Q: The target is a bacterial two-component system response regulator.

Target sequence: MATILIADDSATSRKAISSVLEPLGHRILHADDGRDAWDKIQSLKPDLVILDILMPQMGGFEISRQMKNTASLAHIGIIILTSLKEQTNKYWGLRQGADFYLTKPAHPKELLSCVSTLLETVK

Starting antibody Fv: VH: QVQLVQSGAEVKKPGSSVKVSCKASGGAIHLYAVSWVRQAPGQGLEYLGYIVAVNKLENYNEKFKGRVTITADKSTSTAYMELSSLRSEDTAVYYCARSSRPFGGLYDLFSVWGQGTMVTVSS VL: DVVMTQSPLSLPVTLGQPASISCRSSQSLLERFGDNDLNWFQQRPGQSPRRLIYKASNRASGVPDRFSGSGSGTDFTLKISRVEAEDVGVYYCMQDFELPFTFGQGTKLEIK

Predicted structure:
């Protein structure tokens, strides 16, 4: 059992993502803005985060960079899941340290595959 | 220590295709970004494209759009670059290079290099 | 595409003396979080390229400390504090700020 943090300022999005992940049986945590996400990442140290880019306070790109620049957090898996479809944003997200970049709406099989791959590989 | 071993030199006629292989000694090439670069005799380096197979991410230099295909085979830990519709100006040494980190380590793309494959296109 | 311009293109250096290679980009490589997306590569005669410097100033693993990189925005420099015989080769800068990645035309370093 792993701990996954879902950070998105849309309650609808967080619920949809949680429903896709439910069959995996992991502990799911929510954050409703970037500051909330950053605080929970530091205090709760999840195994994996799923980040939207466009959030109040701190965006997903900044959170990704800060996680990879912090030694105690650098091992945590990062999936960006966002409405931003431009290839430049995808390139940039991966440059900031995201392991996967997915666009909304997430295909359930794809999201589950990314989560499983990261939880198997990151140790 | 990972090594990238490329296929041997090739001589091709204009209009044909070439497929160069790049095998990773440590396995798991599909988890990493693999890039291709070429160097015409006596000239500099030119980027062709990259793939991150596990992330389903690829990019091709627009200069070669439609002629370059980059793939990775998980089972053999081998990446391939195929260049079609060959011209004499495609005569070059072709290099593969791999990222240092798996998944989204795009700023580390050129960390490990293959030995190069000479492709000669002559009429 | 970002154009990368190196100078000099040919650099004869006396063994044991410093060497300096300039690289200029056609646009700023400073990304919004403060890194400069500029790399330096060394290609010894008959060998594959090898990365020396990433993010303008960070030495890659196994690179001797006589190599250093500096600069920001559009102007970058690779320095070798004391040139050794094994430093002979061609040096390339490369930007990974935006796709497609582009290289400078190269600087050939020779011992005179």

A: None of these binders has been made or assayed, so every structure and binding effect is a prediction.

Q: With each chain numbered sequentially, and HC and LC marking the binder's heavy and light chains, what does HC N55Q do?

A: It leaves predicted binding about the same. In CDR-H2, HC N55 hydrogen-bonds to the backbone of target D99 and rests against F100. The longer glutamine keeps both contacts and also reaches target K90 and L94, while LC E31 loses its salt bridge to target R65. These changes may offset each other, and the asparagine stays.

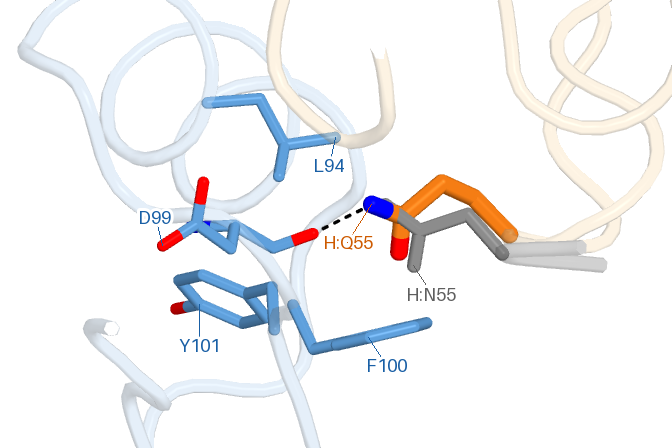
HC N55Q is shown with target L94, D99, F100 and Y101, with the old side chain gray, the new one orange and the target's residues blue. Dashes in these pictures mark polar contacts in a single prediction; the text goes by what most predictions agree on, which may be fewer bonds.

Q: What about HC Y107E in CDR-H3?

A: This variant is superior by the score and becomes the best design so far. The tyrosine lies against target R95, whereas the glutamate only grazes L94 and R95. The gain may be indirect, because HC R101 now forms a salt bridge with target D99, leans on G97 and hydrogen-bonds to its backbone.

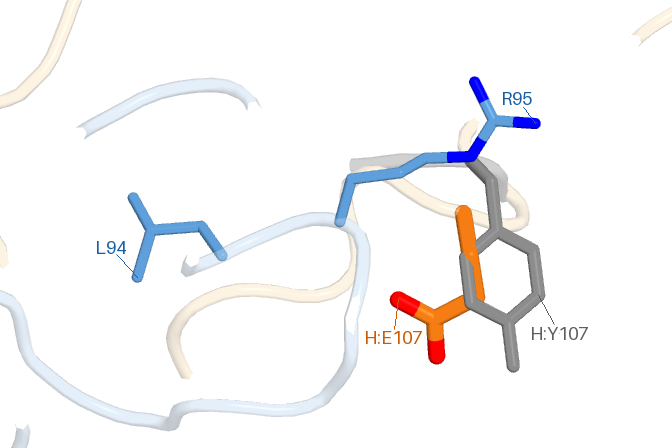
HC Y107E is shown beside target L94 and R95.

Q: How does LC D35W fare on that background?

A: It is predicted to diminish binding and is dropped. This CDR-L1 aspartate forms a salt bridge with target R65. Tryptophan lies against R65 and N69 but cannot pair with the arginine's charge, which probably explains the loss. A new contact between HC Y50 and target Y91 does not make up for it.

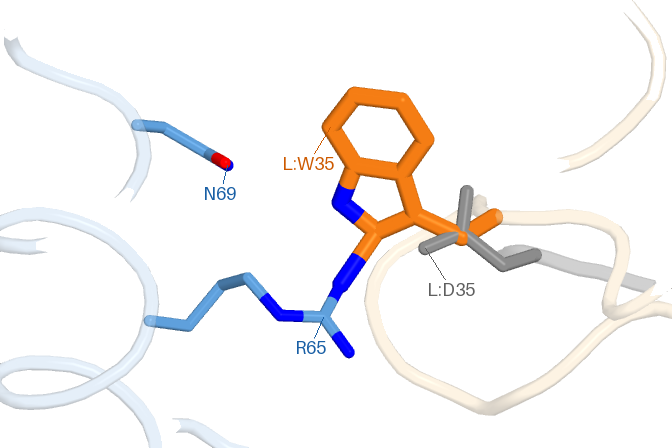
LC D35W appears with target R65 and N69.

Q: What happens with HC P102A + LC E31L + LC R32N + LC F33K?

A: The variant is far inferior by the score and is set aside. In the best design so far, LC F33 sits against target F61, E62, R65 and Q96, and LC E31 against W92, while HC P102 and LC R32 make only glancing contact. Trading an aromatic ring for a positive charge near target R65 may be costly. However, the variant cannot be placed reliably on the target, and no single mutation can be blamed.

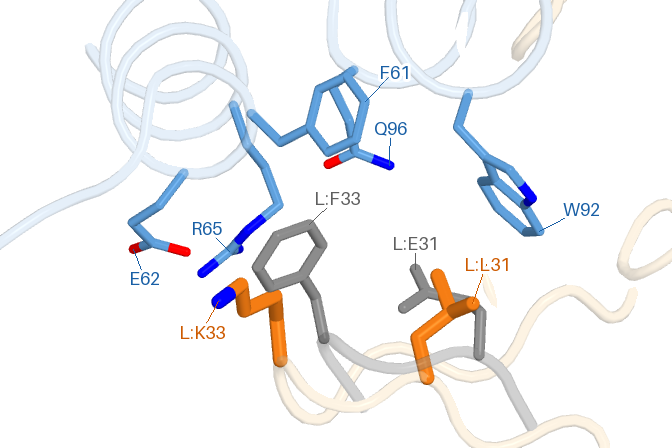
LC F33K and LC E31L are shown with target F61, E62, R65, W92 and Q96.

Q: And LC L99P in CDR-L3?

A: It is computed to be favorable and is carried forward. Proline meets target Y91, as leucine does. Elsewhere, LC F33 loses contact with target E62, and LC D96 no longer fits as closely against target R95. These contacts do not explain the gain.

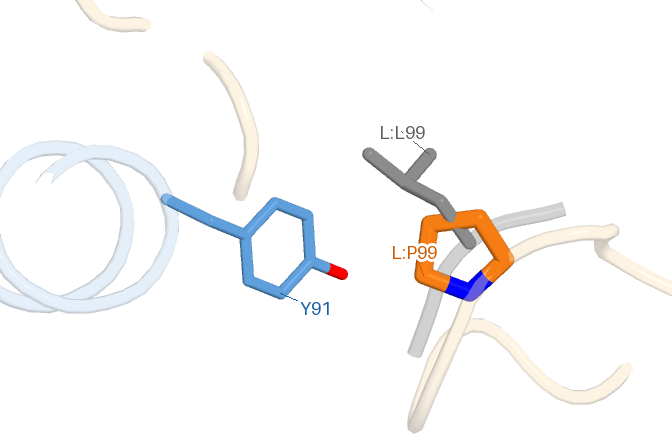
LC L99P is drawn next to target Y91.

Q: Does LC E31D change anything?

A: By the score it is about level, so it is not kept. The shorter acid still touches target W92. LC D37 and LC D96 settle more closely against target R95, without a clear benefit.

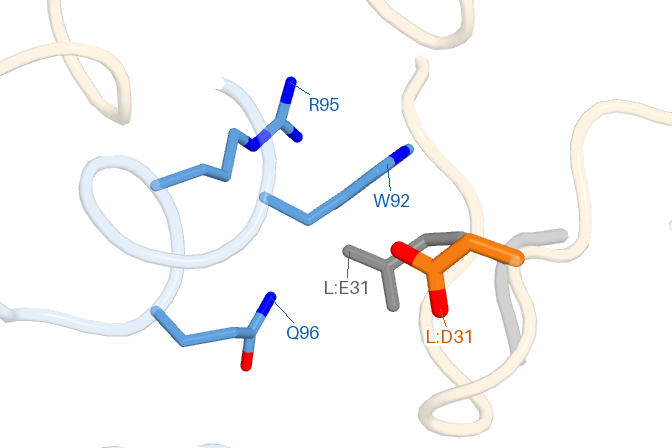
LC E31D is shown with target W92, R95 and Q96.

Q: What about the combination HC V52T + HC A53S + HC P102K + LC E31D?

A: It is predicted to boost binding, and all four mutations join the best design so far. In CDR-H2, HC T52 brushes target L94 where valine has no steady contact, and HC position 53 has none with either residue. HC K102, like the proline, only skims target D99, and LC D31 stays against target W92. HC L57 also gains a contact with target Q87.

Lysine near the acidic D99 could help, although no salt bridge appears. Since LC E31D is neutral alone, the heavy-chain mutations probably matter, but their shares cannot be separated.

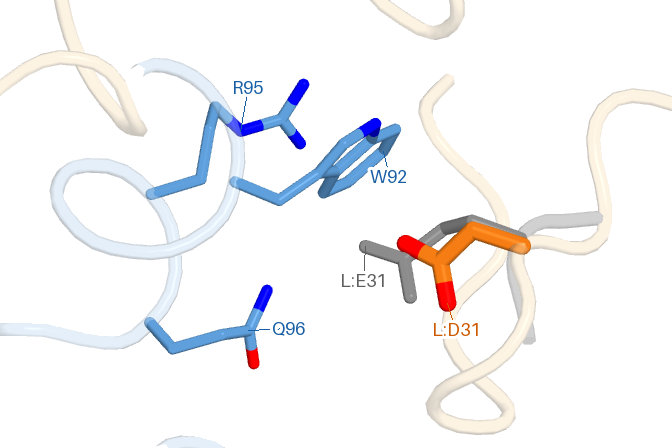
The LC E31D mutation of this variant appears with target W92, R95 and Q96.

Q: How does HC N55K + HC S100K + HC E107Y + LC D96T compare?

A: It is computed to be strongly unfavorable and is discarded. Before the change, HC N55 hydrogen-bonds with target K90, D99 and Y101, and LC D96 forms a salt bridge with target R95. HC S100 has no steady contact, and HC E107 very little.

No dependable pose emerges, so the new contacts are unknown. Losing the amide, losing the charge pair and reversing the favorable HC Y107E could each contribute.

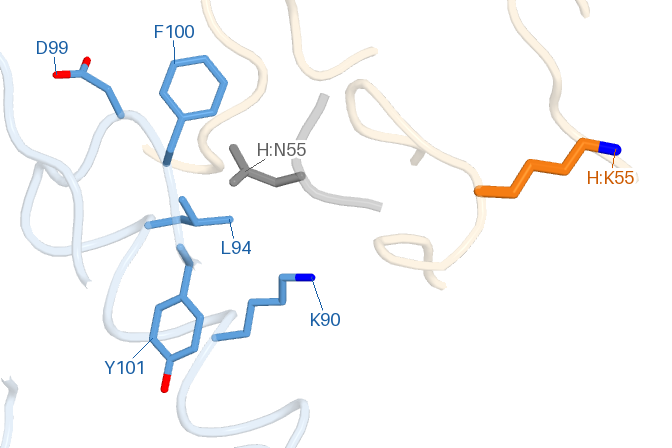
HC N55K, laid onto the earlier design's pose, is shown with target K90, L94, D99, F100 and Y101.

Q: What does HC K56Q do in CDR-H2?

A: Predicted binding hardly moves, and the lysine stays. It grazes target K90 and E110, while glutamine grazes Q87 and K90, which suggests a peripheral position. HC R101 loses its hydrogen bond to the backbone of target L94 at no evident cost.

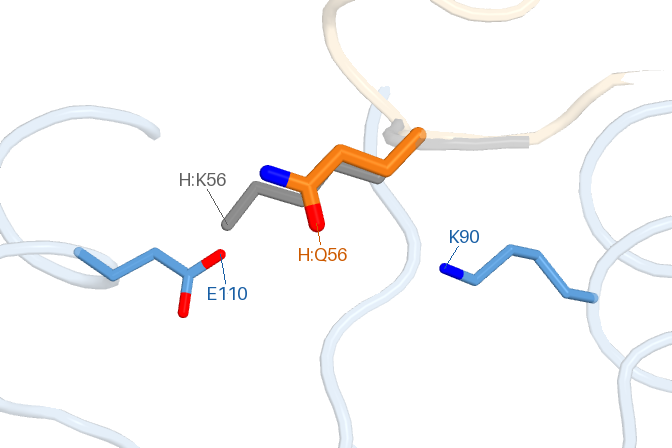
HC K56Q is drawn with target K90 and E110.

Q: What if LC P99L restores the original leucine?

A: The result is about even by the score, so proline remains. Both residues lie against target Y91, and HC R101 again loses its bond to target L94. Proline's earlier advantage does not show here, so it may depend on the surrounding sequence.

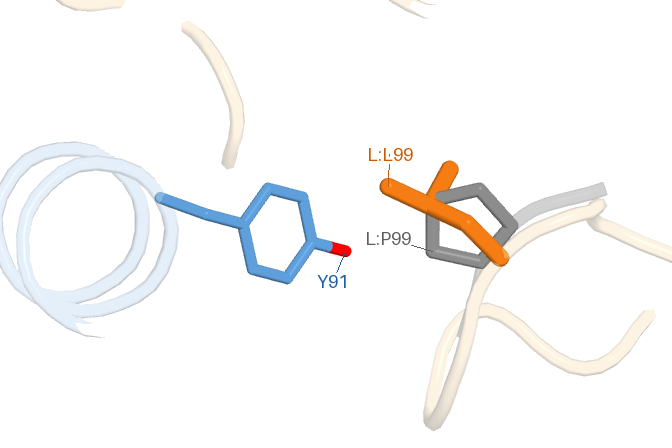
LC P99L is shown beside target Y91.

Q: And LC R32V in CDR-L1?

A: It is computed to be roughly neutral and is not adopted. Arginine rests on target F61 and W92, whereas valine makes no lasting contact. The bond from HC R101 to target L94 also disappears. The arginine's contacts with those rings therefore seem to add little.

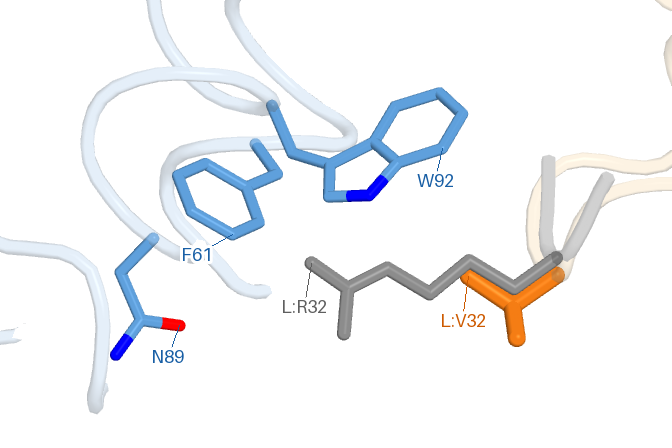
LC R32V appears with target F61, N89 and W92.

Q: What comes of HC K56W + HC L106E + LC D31G + LC F101E?

A: It is predicted to diminish binding sharply and is not kept. In the best design so far, HC L106 nestles against target Y91, L94 and R95, LC F101 meets Y91, and LC D31 meets W92. HC K56 is at the fringe.

The variant has no trustworthy pose. Putting two acids in place of nonpolar side chains around target Y91 is a plausible cause, since burying charge is costly, but the other mutations may contribute.

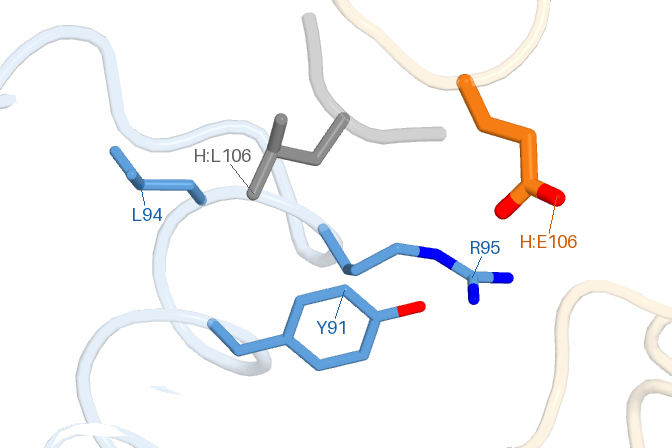
HC L106E, laid onto the earlier design's pose, is shown with target Y91, L94 and R95.

Q: How about LC P99E alone?

A: It makes little difference by the score, and proline is retained. Glutamate only brushes target Y91, where proline sits against it. Close contact from this position appears to be dispensable.

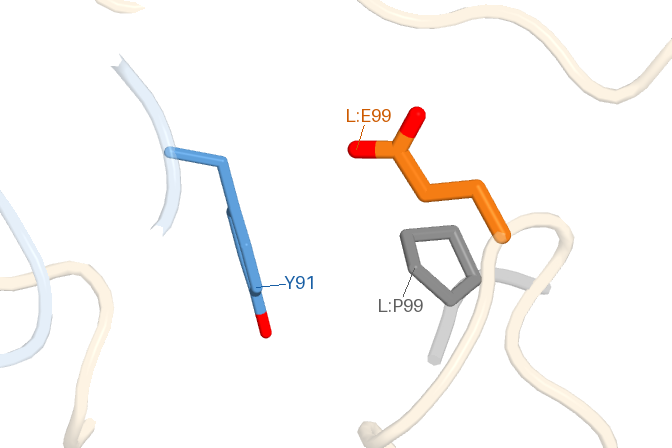
LC P99E is drawn beside target Y91.

Q: What is the effect of HC G104L + HC L106H + LC D31S + LC F101L?

A: This variant is far inferior by the score and is rejected. HC G104 makes a backbone-to-backbone hydrogen bond with target D99, which is lost as leucine merely skims G97, A98 and D99. HC H106 loses target Y91 and hardly reaches L94 and R95. LC L101 only grazes Y91, although LC S31 keeps the contact with W92. HC R101 also loses its hydrogen bonds to target L94 and A98 and its close fit against G97.

Glycine may let CDR-H3 approach the target backbone, and the looser fit around Y91 may add to the loss, but neither effect is isolated.

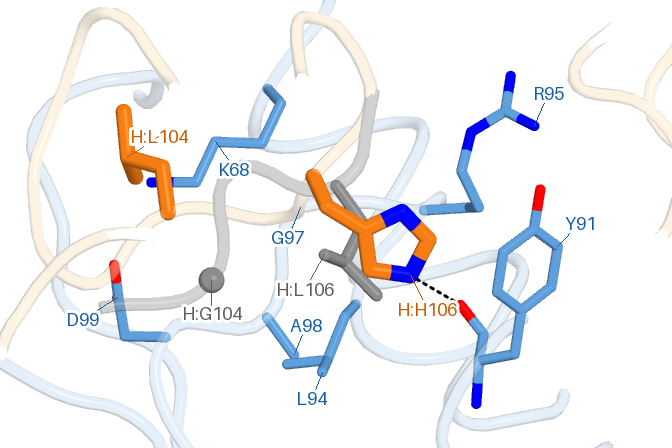
HC L106H and HC G104L are shown with target K68, Y91, L94, R95, G97, A98 and D99.

Q: Which design is best overall?

A: It carries HC V52T + HC A53S + HC P102K + HC Y107E + LC E31D + LC L99P. It is far superior to the start by the score, and its interface is predicted with confidence.

Its sequence: VH: QVQLVQSGAEVKKPGSSVKVSCKASGGAIHLYAVSWVRQAPGQGLEYLGYITSVNKLENYNEKFKGRVTITADKSTSTAYMELSSLRSEDTAVYYCARSSRKFGGLEDLFSVWGQGTMVTVSS VL: DVVMTQSPLSLPVTLGQPASISCRSSQSLLDRFGDNDLNWFQQRPGQSPRRLIYKASNRASGVPDRFSGSGSGTDFTLKISRVEAEDVGVYYCMQDFEPPFTFGQGTKLEIK

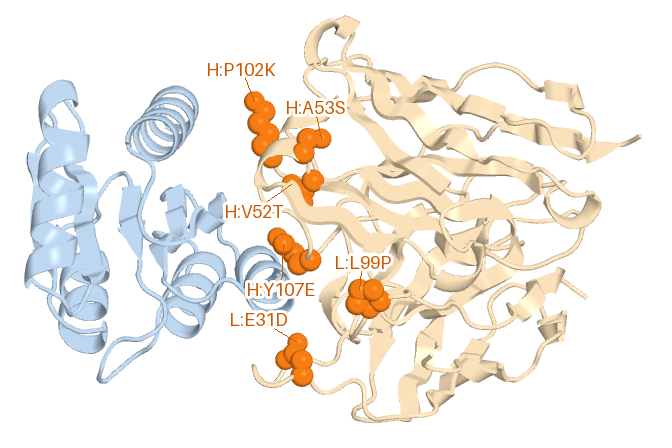
The whole final complex is shown with the target pale blue, the binder pale orange and the side chains that differ from the start as orange spheres.

Q: What does this target want from a binder?

A: The predictions favor nonpolar side chains on its exposed hydrophobic surfaces: HC L106 and LC F101 around target Y91, HC V54 and HC F103 on target F100, and LC F33 by target F61 and W92. They also favor acids facing its arginines, with LC D35 at target R65, and LC D37 and LC D96 at target R95. Around target D99, the best design uses the HC N55 amide, the HC R101 charge and the backbone of HC G104. Glutamate is preferred to tyrosine at HC 107.

HC 56, LC 32 and LC 99 tolerate the single mutations tried. The predictions argue against swapping LC D35 for a bulky neutral residue. They also argue against polar or charged replacements in the nonpolar contacts and against bulk at HC 104, though that evidence comes only from combined mutations.